Researcher: The target is a bacterial DUF4252 domain-containing protein, possibly just one domain of it, and the binder is an antibody Fv.

Target sequence: MKLNALILTIAMLPAVAAGAQEGLSVNGLFNGPYRDNVHATETVISGSGLQEYNLSVYHSLTLSGMSDEVPVFEAAVLKDAAGALDKEVAFRNGRLYYGYYTLKPMSDGELNRYLFYLNQHAVGKDKLILIYIEGKAGRADVKKMLKK

Starting Fv: VH: DVQLQESGPSLVKPSQTLSLTCSVTGDSVSSDDWSWIRKFPGNRLEYMGYVSSSGRKYYNPSLKSRISITRDTSKNQYYLDLNSVTTEDTATYYCANDDLDYWGQGTLVTVSA VL: DIVLTQSPATLSVTPGNSVSLSCRASQSVIDFLHWYQQKSHESPRLLIKFADDSASGIPSRFSGSGSGTDFTLSINSVETEDFGMYFCQQDTDMPFTFGGGTKLEIK

Co-folded model of the target and the binder:
Amino acid sequence: MKLNALILTIAMLPAVAAGAQEGLSVNGLFNGPYRDNVHATETVISGSGLQEYNLSVYHSLTLSGMSDEVPVFEAAVLKDAAGALDKEVAFRNGRLYYGYYTLKPMSDGELNRYLFYLNQHAVGKDKLILIYIEGKAGRADVKKMLKK
Amino acid sequence: DVQLQESGPSLVKPSQTLSLTCSVTGDSVSSDDWSWIRKFPGNRLEYMGYVSSSGRKYYNPSLKSRISITRDTSKNQYYLDLNSVTTEDTATYYCANDDLDYWGQGTLVTVSA
Amino acid sequence: DIVLTQSPATLSVTPGNSVSLSCRASQSVIDFLHWYQQKSHESPRLLIKFADDSASGIPSRFSGSGSGTDFTLSINSVETEDFGMYFCQQDTDMPFTFGGGTKLEIK
């Protein structure tokens, strides 16, 4: 790979998204072992692609199957959700099924941070979904986007 | 656009196995999750189960071990097998995607001697 | 099993008037409640997903509201093409279940 192409690729792909979940337990999930997994789907959007939604970061991770990973995801989500400013939560069959959280802002305080979690294994389906969202958009607008 | 179409017998005898095929166009059977639903006389709908993109299967407990949902990715089809049918299994059977926003036209299956 | 109870069972309305259809869940489904229309000899058509989000291509006269156990489908200015059956459906716990339906008919 030529140096100019490598520099451009680095500048466009991971620098903003990779640091977005710093200080959160879920950071290790988004930036960990699942990126090369054939059963995992990752979507990362940042910068100008989100400007019309009043958002700065959208980072989604979906695991198909892989039910053995549920405890690790649940523990990380519940740890990060401690002290959340707002939450909507449901448990099913002894597991966290659904969680939508407004997290505490970062120390600079300007951007809202949201965490969405859906564990379909709790209801007999096959997806484990984790989404991190950051921006100026309000909680209701973000939930409306997630329902799409 | 995704399209689904059910095919199979319209008449099945009690104690036999009801077997239906759903043919999918506009999407790959291997890239999505696929469901079976039935509608009884009297407008009662029942979710029967699905097969996932990873090959996992989920069945309504009311059907227990009588139901099997399988797929054939080379034919882009998925299947319903319902064993040991009775007249109470008479219904219109639908195939649908997981989100239940694309449905087949439905096929009426009558179970009678 | 989560039981979804729809009321009324039949609703007679003159075109141009507005109606509300009720769906009540036996336990909380959060907002994992979806509405379908089924006309005679047709397959179900998704109208509203997640309680209040219109599906693609659905006329704006259809809207949904509610959360938890009480849900409403509203049809403003009913048109003749709207007559048929309406079902609610939950997918928050297995088995997924449908309501018994409301028949919307011309008065």
């Amino acid at each position: 790979m030529k140096l100019n192409a490598l520099i451009l690729t680095i500048a466009m792909l991971p620098a903003v998204a990779a640091g977005a979940q710093e200080g959160l337990s879920v950071n290790g999930l988004f930036n960990g072992p699942y990126r090369d997994n054939v059963h995992a789907t990752e979507t990362v959007i940042s910068g100008s692609g989100l400007q019309e939604y009043n958002l700065s970061v959208y980072h989604s991770l979906t695991l198909s199957g892989m039910s053995d990973e549920v405890p690790v995801f649940e523990a990380a989500v519940l740890k990060d959700a401690a002290g959340a400013l707002d939450k909507e939560v449901a448990f099913r069959n002894g597991r966290l099924y659904y969680g939508y959280y407004t997290l505490k802002p970062m120390s600079d305080g300007e951007l809202n941070r949201y965490l969405f979690y859906l564990n379909q294994h709790a209801v007999g389906k096959d997806k484990l979904i984790l989404i991190y969202i950051e921006g100026k958009a309000g909680r209701a607008d973000v939930k409306k986007m997630l329902k799409k | 656009d995704v399209q689904l179409q059910e095919s199979g017998p319209s008449l099945v005898k009690p104690s036999q196995t009801l077997s239906l095929t759903c043919s999918v166009t506009g999407d790959s059977v291997s890239s999505d999750d696929w469901s079976w639903i039935r509608k009884f006389p009297g407008n009662r709908l029942e979710y029967m189960g699905y097969v996932s993109s990873s090959g996992r299967k989920y069945y309504n407990p009311s059907l227990k071990s009588r139901i099997s949902i399988t797929r054939d990715t080379s034919k882009n089809q998925y299947y319903l097998d319902l064993n040991s049918v009775t007249t109470e299994d008479t219904a219109t059977y639908y195939c649908a995607n997981d989100d239940l926003d694309y449905w087949g036209q439905g096929t009426l299956v009558t179970v009678s001697a | 099993d989560i039981v979804l109870t729809q009321s009324p069972a039949t609703l007679s309305v003159t075109p141009g008037n507005s109606v509300s259809l009720s769906c009540r869940a036996s336990q909380s489904v959060i907002d994992f409640l979806h509405w379908y229309q089924q006309k005679s000899h047709e397959s179900p058509r998704l109208l509203i997903k997640f309680a209040d989000d219109s599906a693609s291509g659905i006329p704006s006269r259809f809207s949904g509201s509610g959360s938890g156990t009480d849900f409403t489908l509203s049809i403003n200015s009913v048109e003749t093409e709207d007559f048929g059956m309406y079902f609610c459906q939950q997918d928050t716990d297995m088995p997924f279940t449908f309501g018994g339906g409301t028949k919307l008919e011309i008065k």

What does the site look like?

Modeller: It is rich in positive charge. The target presents Lys143, Lys144 and Lys147 on a helix, Arg92, Tyr97 and Tyr98 on strands, and Gly124, Lys125 and Asp126 in a loop. Numbering runs sequentially along each chain, with antibody residues marked VH or VL. All structures and binding effects here are computed, not measured.

Researcher: Is the VH Y58D mutant a stronger binder than the starting Fv?

Modeller: No, it is predicted to be far weaker. VH Tyr58 rests against target Gly124 and Lys125. The mutant cannot be placed reliably, so its contacts are unknown, but a short carboxylate probably cannot replace the ring's broad surface.

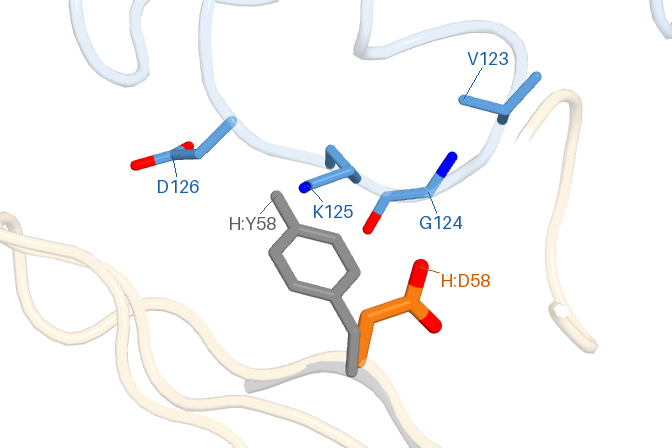
VH Y58D is overlaid on the parent's pose near target Val123 to Asp126, with the old side chain gray, the new one orange and target residues blue. In every panel, a dashed line is a polar contact in that particular model; the description keeps to bonds found in a majority of the models.

Researcher: Do VL D31E, D52S and T92V together increase binding, decrease it or leave it unchanged?

Modeller: Predicted binding decreases sharply. In the parent sequence, VL Asp31 forms salt bridges with target Lys143 and Lys147, VL Asp52 pairs with Lys147 too, and VL Thr92 hydrogen-bonds to target Arg92. The edits lengthen one acid, remove another and take away a hydroxyl. No dependable structure emerges, and no single edit can be blamed.

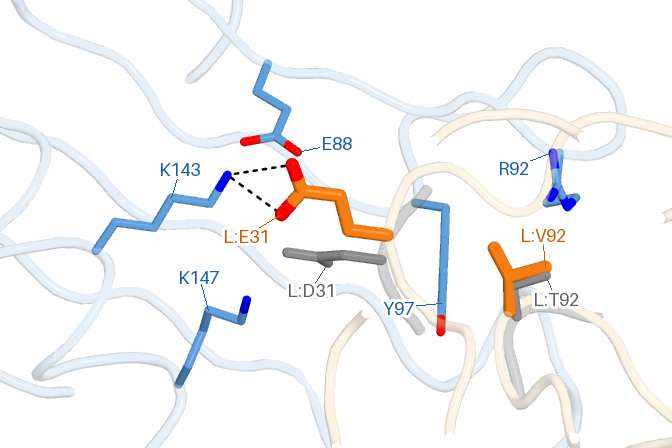
VL D31E and T92V are shown with target Glu88, Arg92, Tyr97, Lys143 and Lys147.

Researcher: Which binds more strongly, VL D53F or the parent sequence?

Modeller: The mutant is predicted to be stronger, and it becomes the parent sequence. VL Asp53 lies against only target Lys147, whereas phenylalanine also reaches Lys144 and Lys148. Lysine has a long hydrocarbon stem beneath its charge, and the ring plausibly benefits from covering those stems.

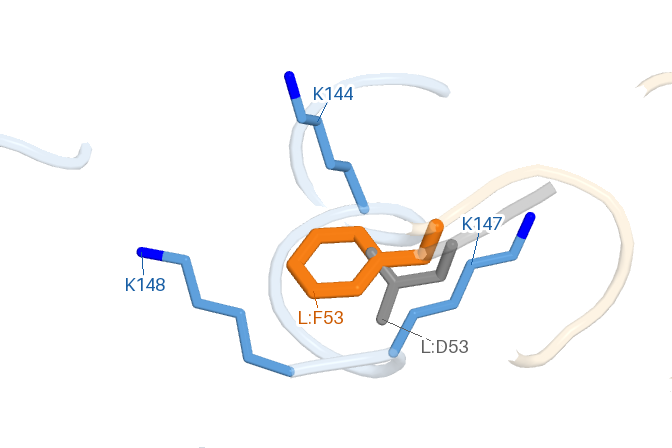
VL D53F is shown with target Lys144, Lys147 and Lys148.

Researcher: Is VH S53T stronger than this new parent?

Modeller: No, they are predicted to be equivalent, so serine stays. Both residues hydrogen-bond to target Lys127, and the extra methyl seems to add little.

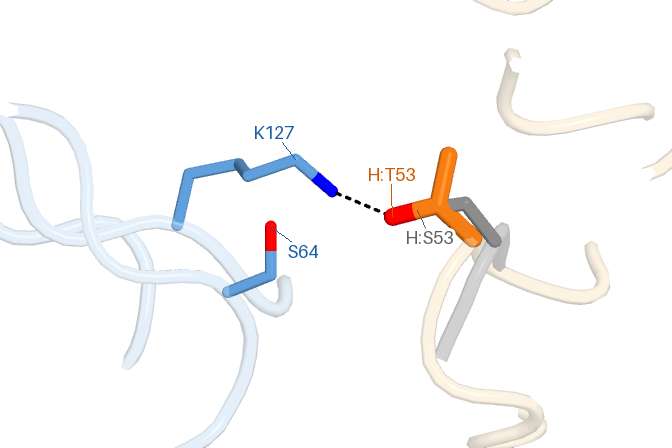
VH S53T appears with target Ser64 and Lys127.

Researcher: How would you classify the effect of VL F96Y?

Modeller: Modelled binding increases, and the edit is kept. VL Phe96, in CDR-L3, already touches target Lys125. Tyrosine preserves that packing and adds a hydrogen bond to the same lysine. That likely explains the gain, although a few contacts shift elsewhere.

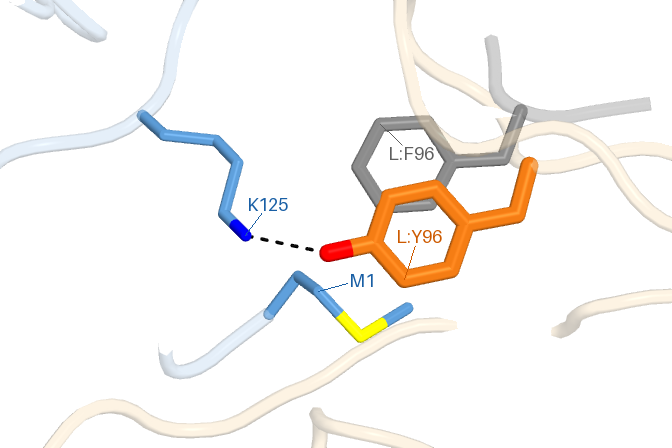
VL F96Y is shown with target Met1 and Lys125.

Researcher: How does VL F53L rank against the parent sequence?

Modeller: The parent is predicted to bind more strongly. Leucine meets the same target residues, Lys144, Lys147 and Lys148, so the local contacts don't explain the drop. A flat ring may cover them better. The mutant also loses the VH Asp33 salt bridge to target Lys127 and the VH Ser52 hydrogen bond to target Asp126.

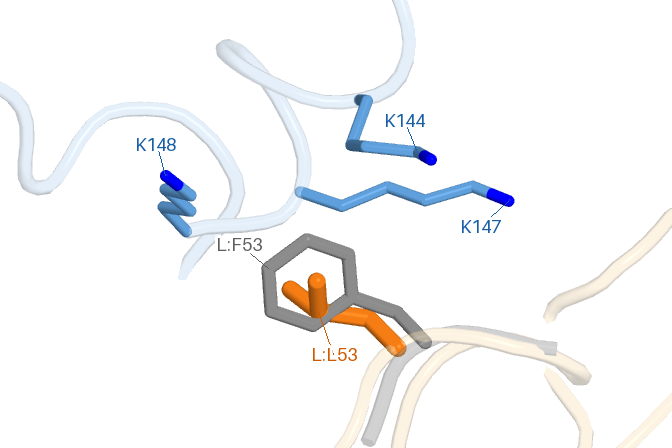
VL F53L appears with target Lys144, Lys147 and Lys148.

Researcher: Does VL D52G make a stronger binder?

Modeller: No, a much weaker one in the predictions. The salt bridge from VL Asp52 to target Lys147 disappears, and glycine makes no lasting contact. Nearby, VL Phe50 loses its backbone hydrogen bond to that lysine and VL Phe53 shifts from target Lys148 to Lys143, suggesting that the aspartate also helps position CDR-L2.

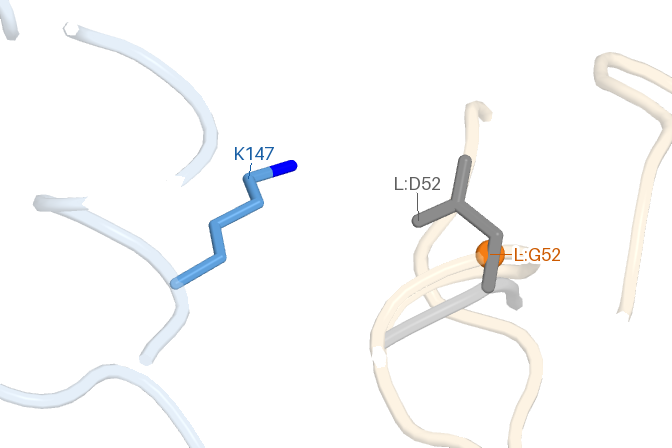
VL D52G is shown with target Lys147.

Researcher: Is binding increased, decreased or unchanged with VL F53D?

Modeller: Decreased, by prediction. Restoring aspartate gives a salt bridge to target Lys148, but packing shrinks to Lys147 alone, and some VH polar contacts go. Aromatic coverage appears more useful here than another charge pair.

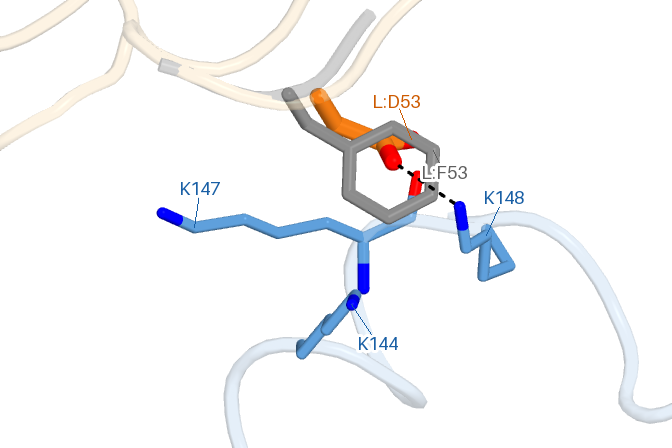
VL F53D appears with target Lys144, Lys147 and Lys148.

Researcher: Which is stronger, VL D31Q or the parent sequence?

Modeller: The parent, by a large computed margin. Glutamine still reaches target Lys143 and Lys147, but hydrogen bonds replace the salt bridges of VL Asp31. The negative charge seems valuable despite possible repulsion from nearby target Glu88.

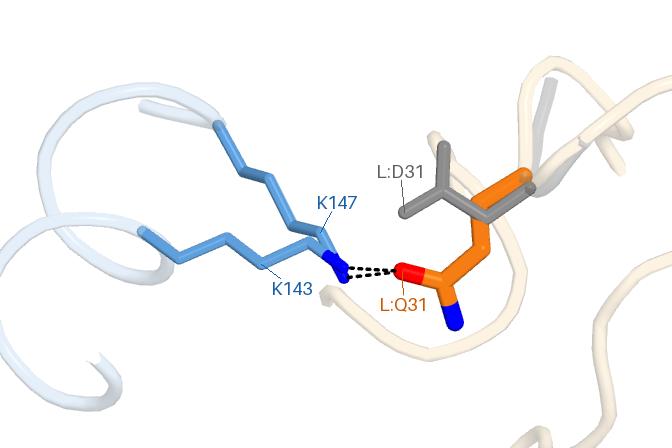
VL D31Q is shown with target Lys143 and Lys147.

Researcher: Is a mutant combining VH R56H with VL S28A and T92S stronger?

Modeller: Yes, it is predicted to be stronger, and all three edits carry forward. VH Arg56 leans on target Asp126, while histidine also touches Lys125 and hydrogen-bonds to the Gly124 backbone. VL Ala28 keeps serine's backbone hydrogen bond to target Arg92. VL Ser92 keeps threonine's backbone bond to target Tyr97 and adds a hydrogen bond to Arg92, though VL Asp93 loses its salt bridge to that arginine. The new contacts may help, but no edit can be credited individually.

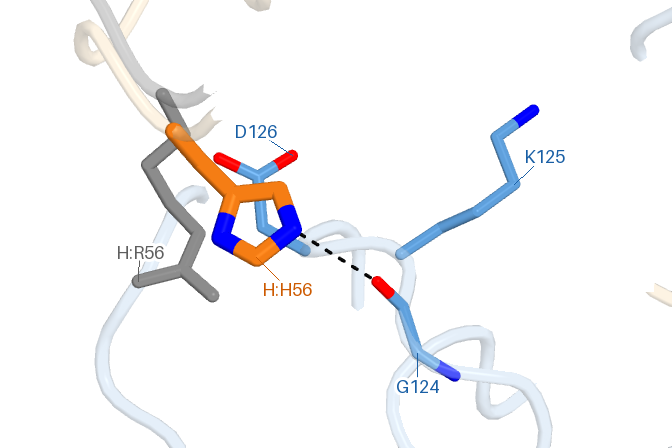
VH R56H appears with target Gly124, Lys125 and Asp126.

Researcher: Which way does VL K49Y move binding, if at all?

Modeller: Predicted binding decreases. VL Lys49, a framework residue, only grazes target Lys147 and Lys148, while tyrosine settles against both. Adding packing and removing a positive charge would seem helpful, so the contacts leave this result unexplained.

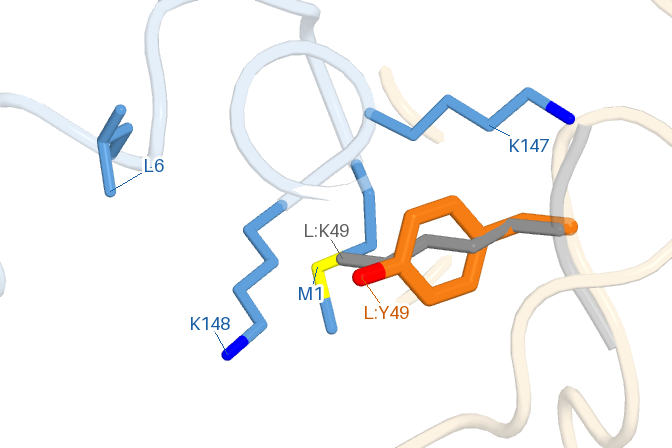
VL K49Y is shown with target Met1, Leu6, Lys147 and Lys148.

Researcher: Which ranks higher, VH S54R or the parent sequence?

Modeller: Neither; their modelled binding is about equal, and serine stays. VH Ser54 hydrogen-bonds to target Asp126, whereas arginine reaches target His39 and Ser64 instead. Neighbouring VH Ser53 loses its bond to target Lys127, so gains and losses may cancel.

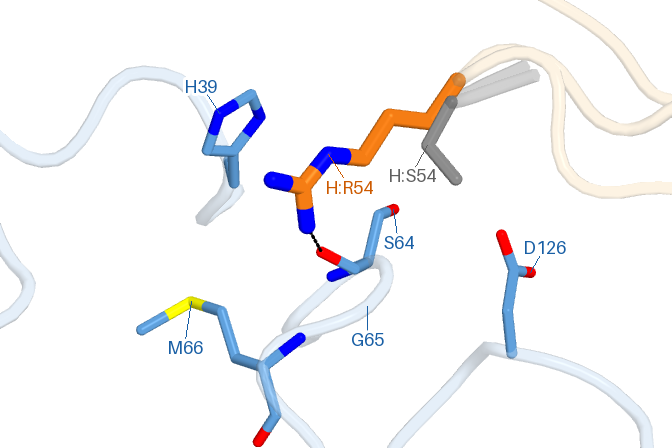
VH S54R appears with target His39, Ser64, Gly65, Met66 and Asp126.

Researcher: Is VH Y50L a stronger binder?

Modeller: No, it is predicted to be equivalent and is not adopted. Tyrosine and leucine both lie against target Lys125, so this contact apparently does not require a ring.

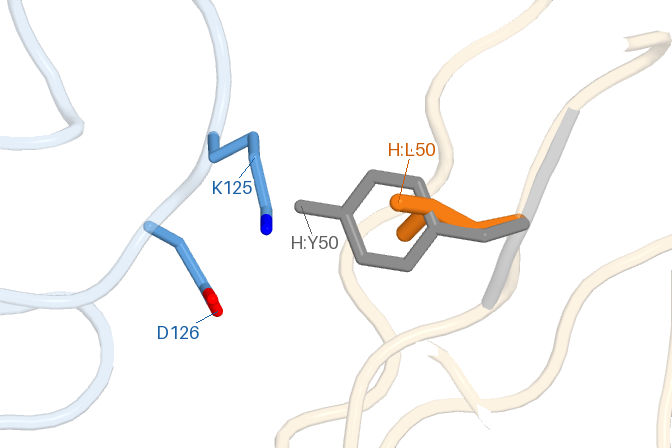
VH Y50L is shown with target Lys125 and Asp126.

Researcher: How would you classify VH D99E?

Modeller: Expected binding is essentially unchanged, and aspartate stays. VH Asp99, in CDR-H3, touches target Lys2 and hydrogen-bonds to its backbone. Glutamate keeps only the packing, which suggests that the bond contributes little.

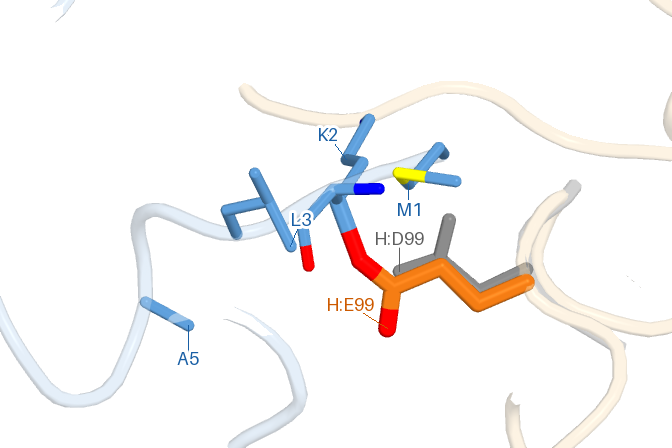
VH D99E appears with target Met1, Lys2, Leu3 and Ala5.

Researcher: Between VL D31A and the parent sequence, which binds more strongly?

Modeller: The parent is predicted to be stronger. Alanine gives up the salt bridges to target Lys143 and Lys147 and finds no stable contact in their place. As with glutamine, lost charge is the likely cause, though the contacts don't explain why glutamine costs more against its own parent.

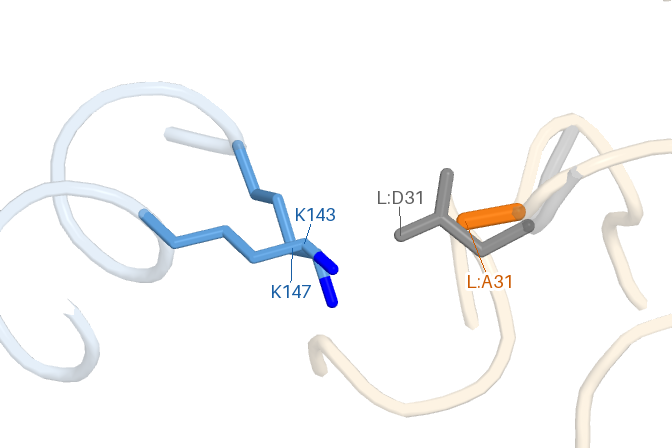
VL D31A is shown with target Lys143 and Lys147.

Researcher: Which design is best overall?

Modeller: The one carrying VH R56H and VL S28A, D53F, T92S and F96Y. It is predicted to bind far better than the starting Fv, with a confidently modelled interface.

Final Fv: VH: DVQLQESGPSLVKPSQTLSLTCSVTGDSVSSDDWSWIRKFPGNRLEYMGYVSSSGHKYYNPSLKSRISITRDTSKNQYYLDLNSVTTEDTATYYCANDDLDYWGQGTLVTVSA VL: DIVLTQSPATLSVTPGNSVSLSCRASQAVIDFLHWYQQKSHESPRLLIKFADFSASGIPSRFSGSGSGTDFTLSINSVETEDFGMYFCQQDSDMPYTFGGGTKLEIK

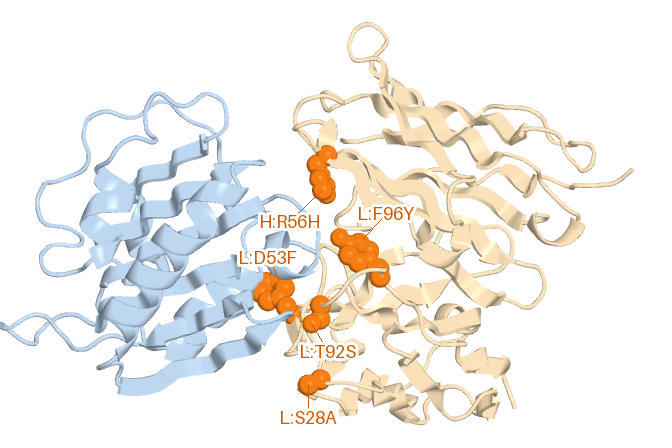
The whole final complex shows the target in pale blue and the Fv in pale orange, with side chains that differ from the start as orange spheres.

Researcher: What does this target want from a binder?

Modeller: The predictions favor meeting its lysines with both charge and packing. At the target helix, that means aspartates at VL 31 and 52 for salt bridges, and phenylalanine at VL 53 to cover the lysine stems. At target Lys125, they favor VL Tyr96, whose ring carries a hydroxyl for hydrogen bonding. VH His56 with small residues at VL 28 and 92 is supported only as a set. VL Ile30 and Phe32 cover the target's Tyr97 and Tyr98, and VH Asp33 and Asp98 pair with its Lys127 and Lys125, though no mutant tests those positions. VH 50, 53, 54 and 99 each tolerate the one alternative tried.

The predictions argue against neutralizing VL Asp31, putting glycine at VL 52, replacing VL Phe53 with leucine or aspartate, and introducing aspartate at VH 58 or tyrosine at VL 49. Even on this positive surface, they favor acids only at particular positions, and extra contact alone does not ensure a gain.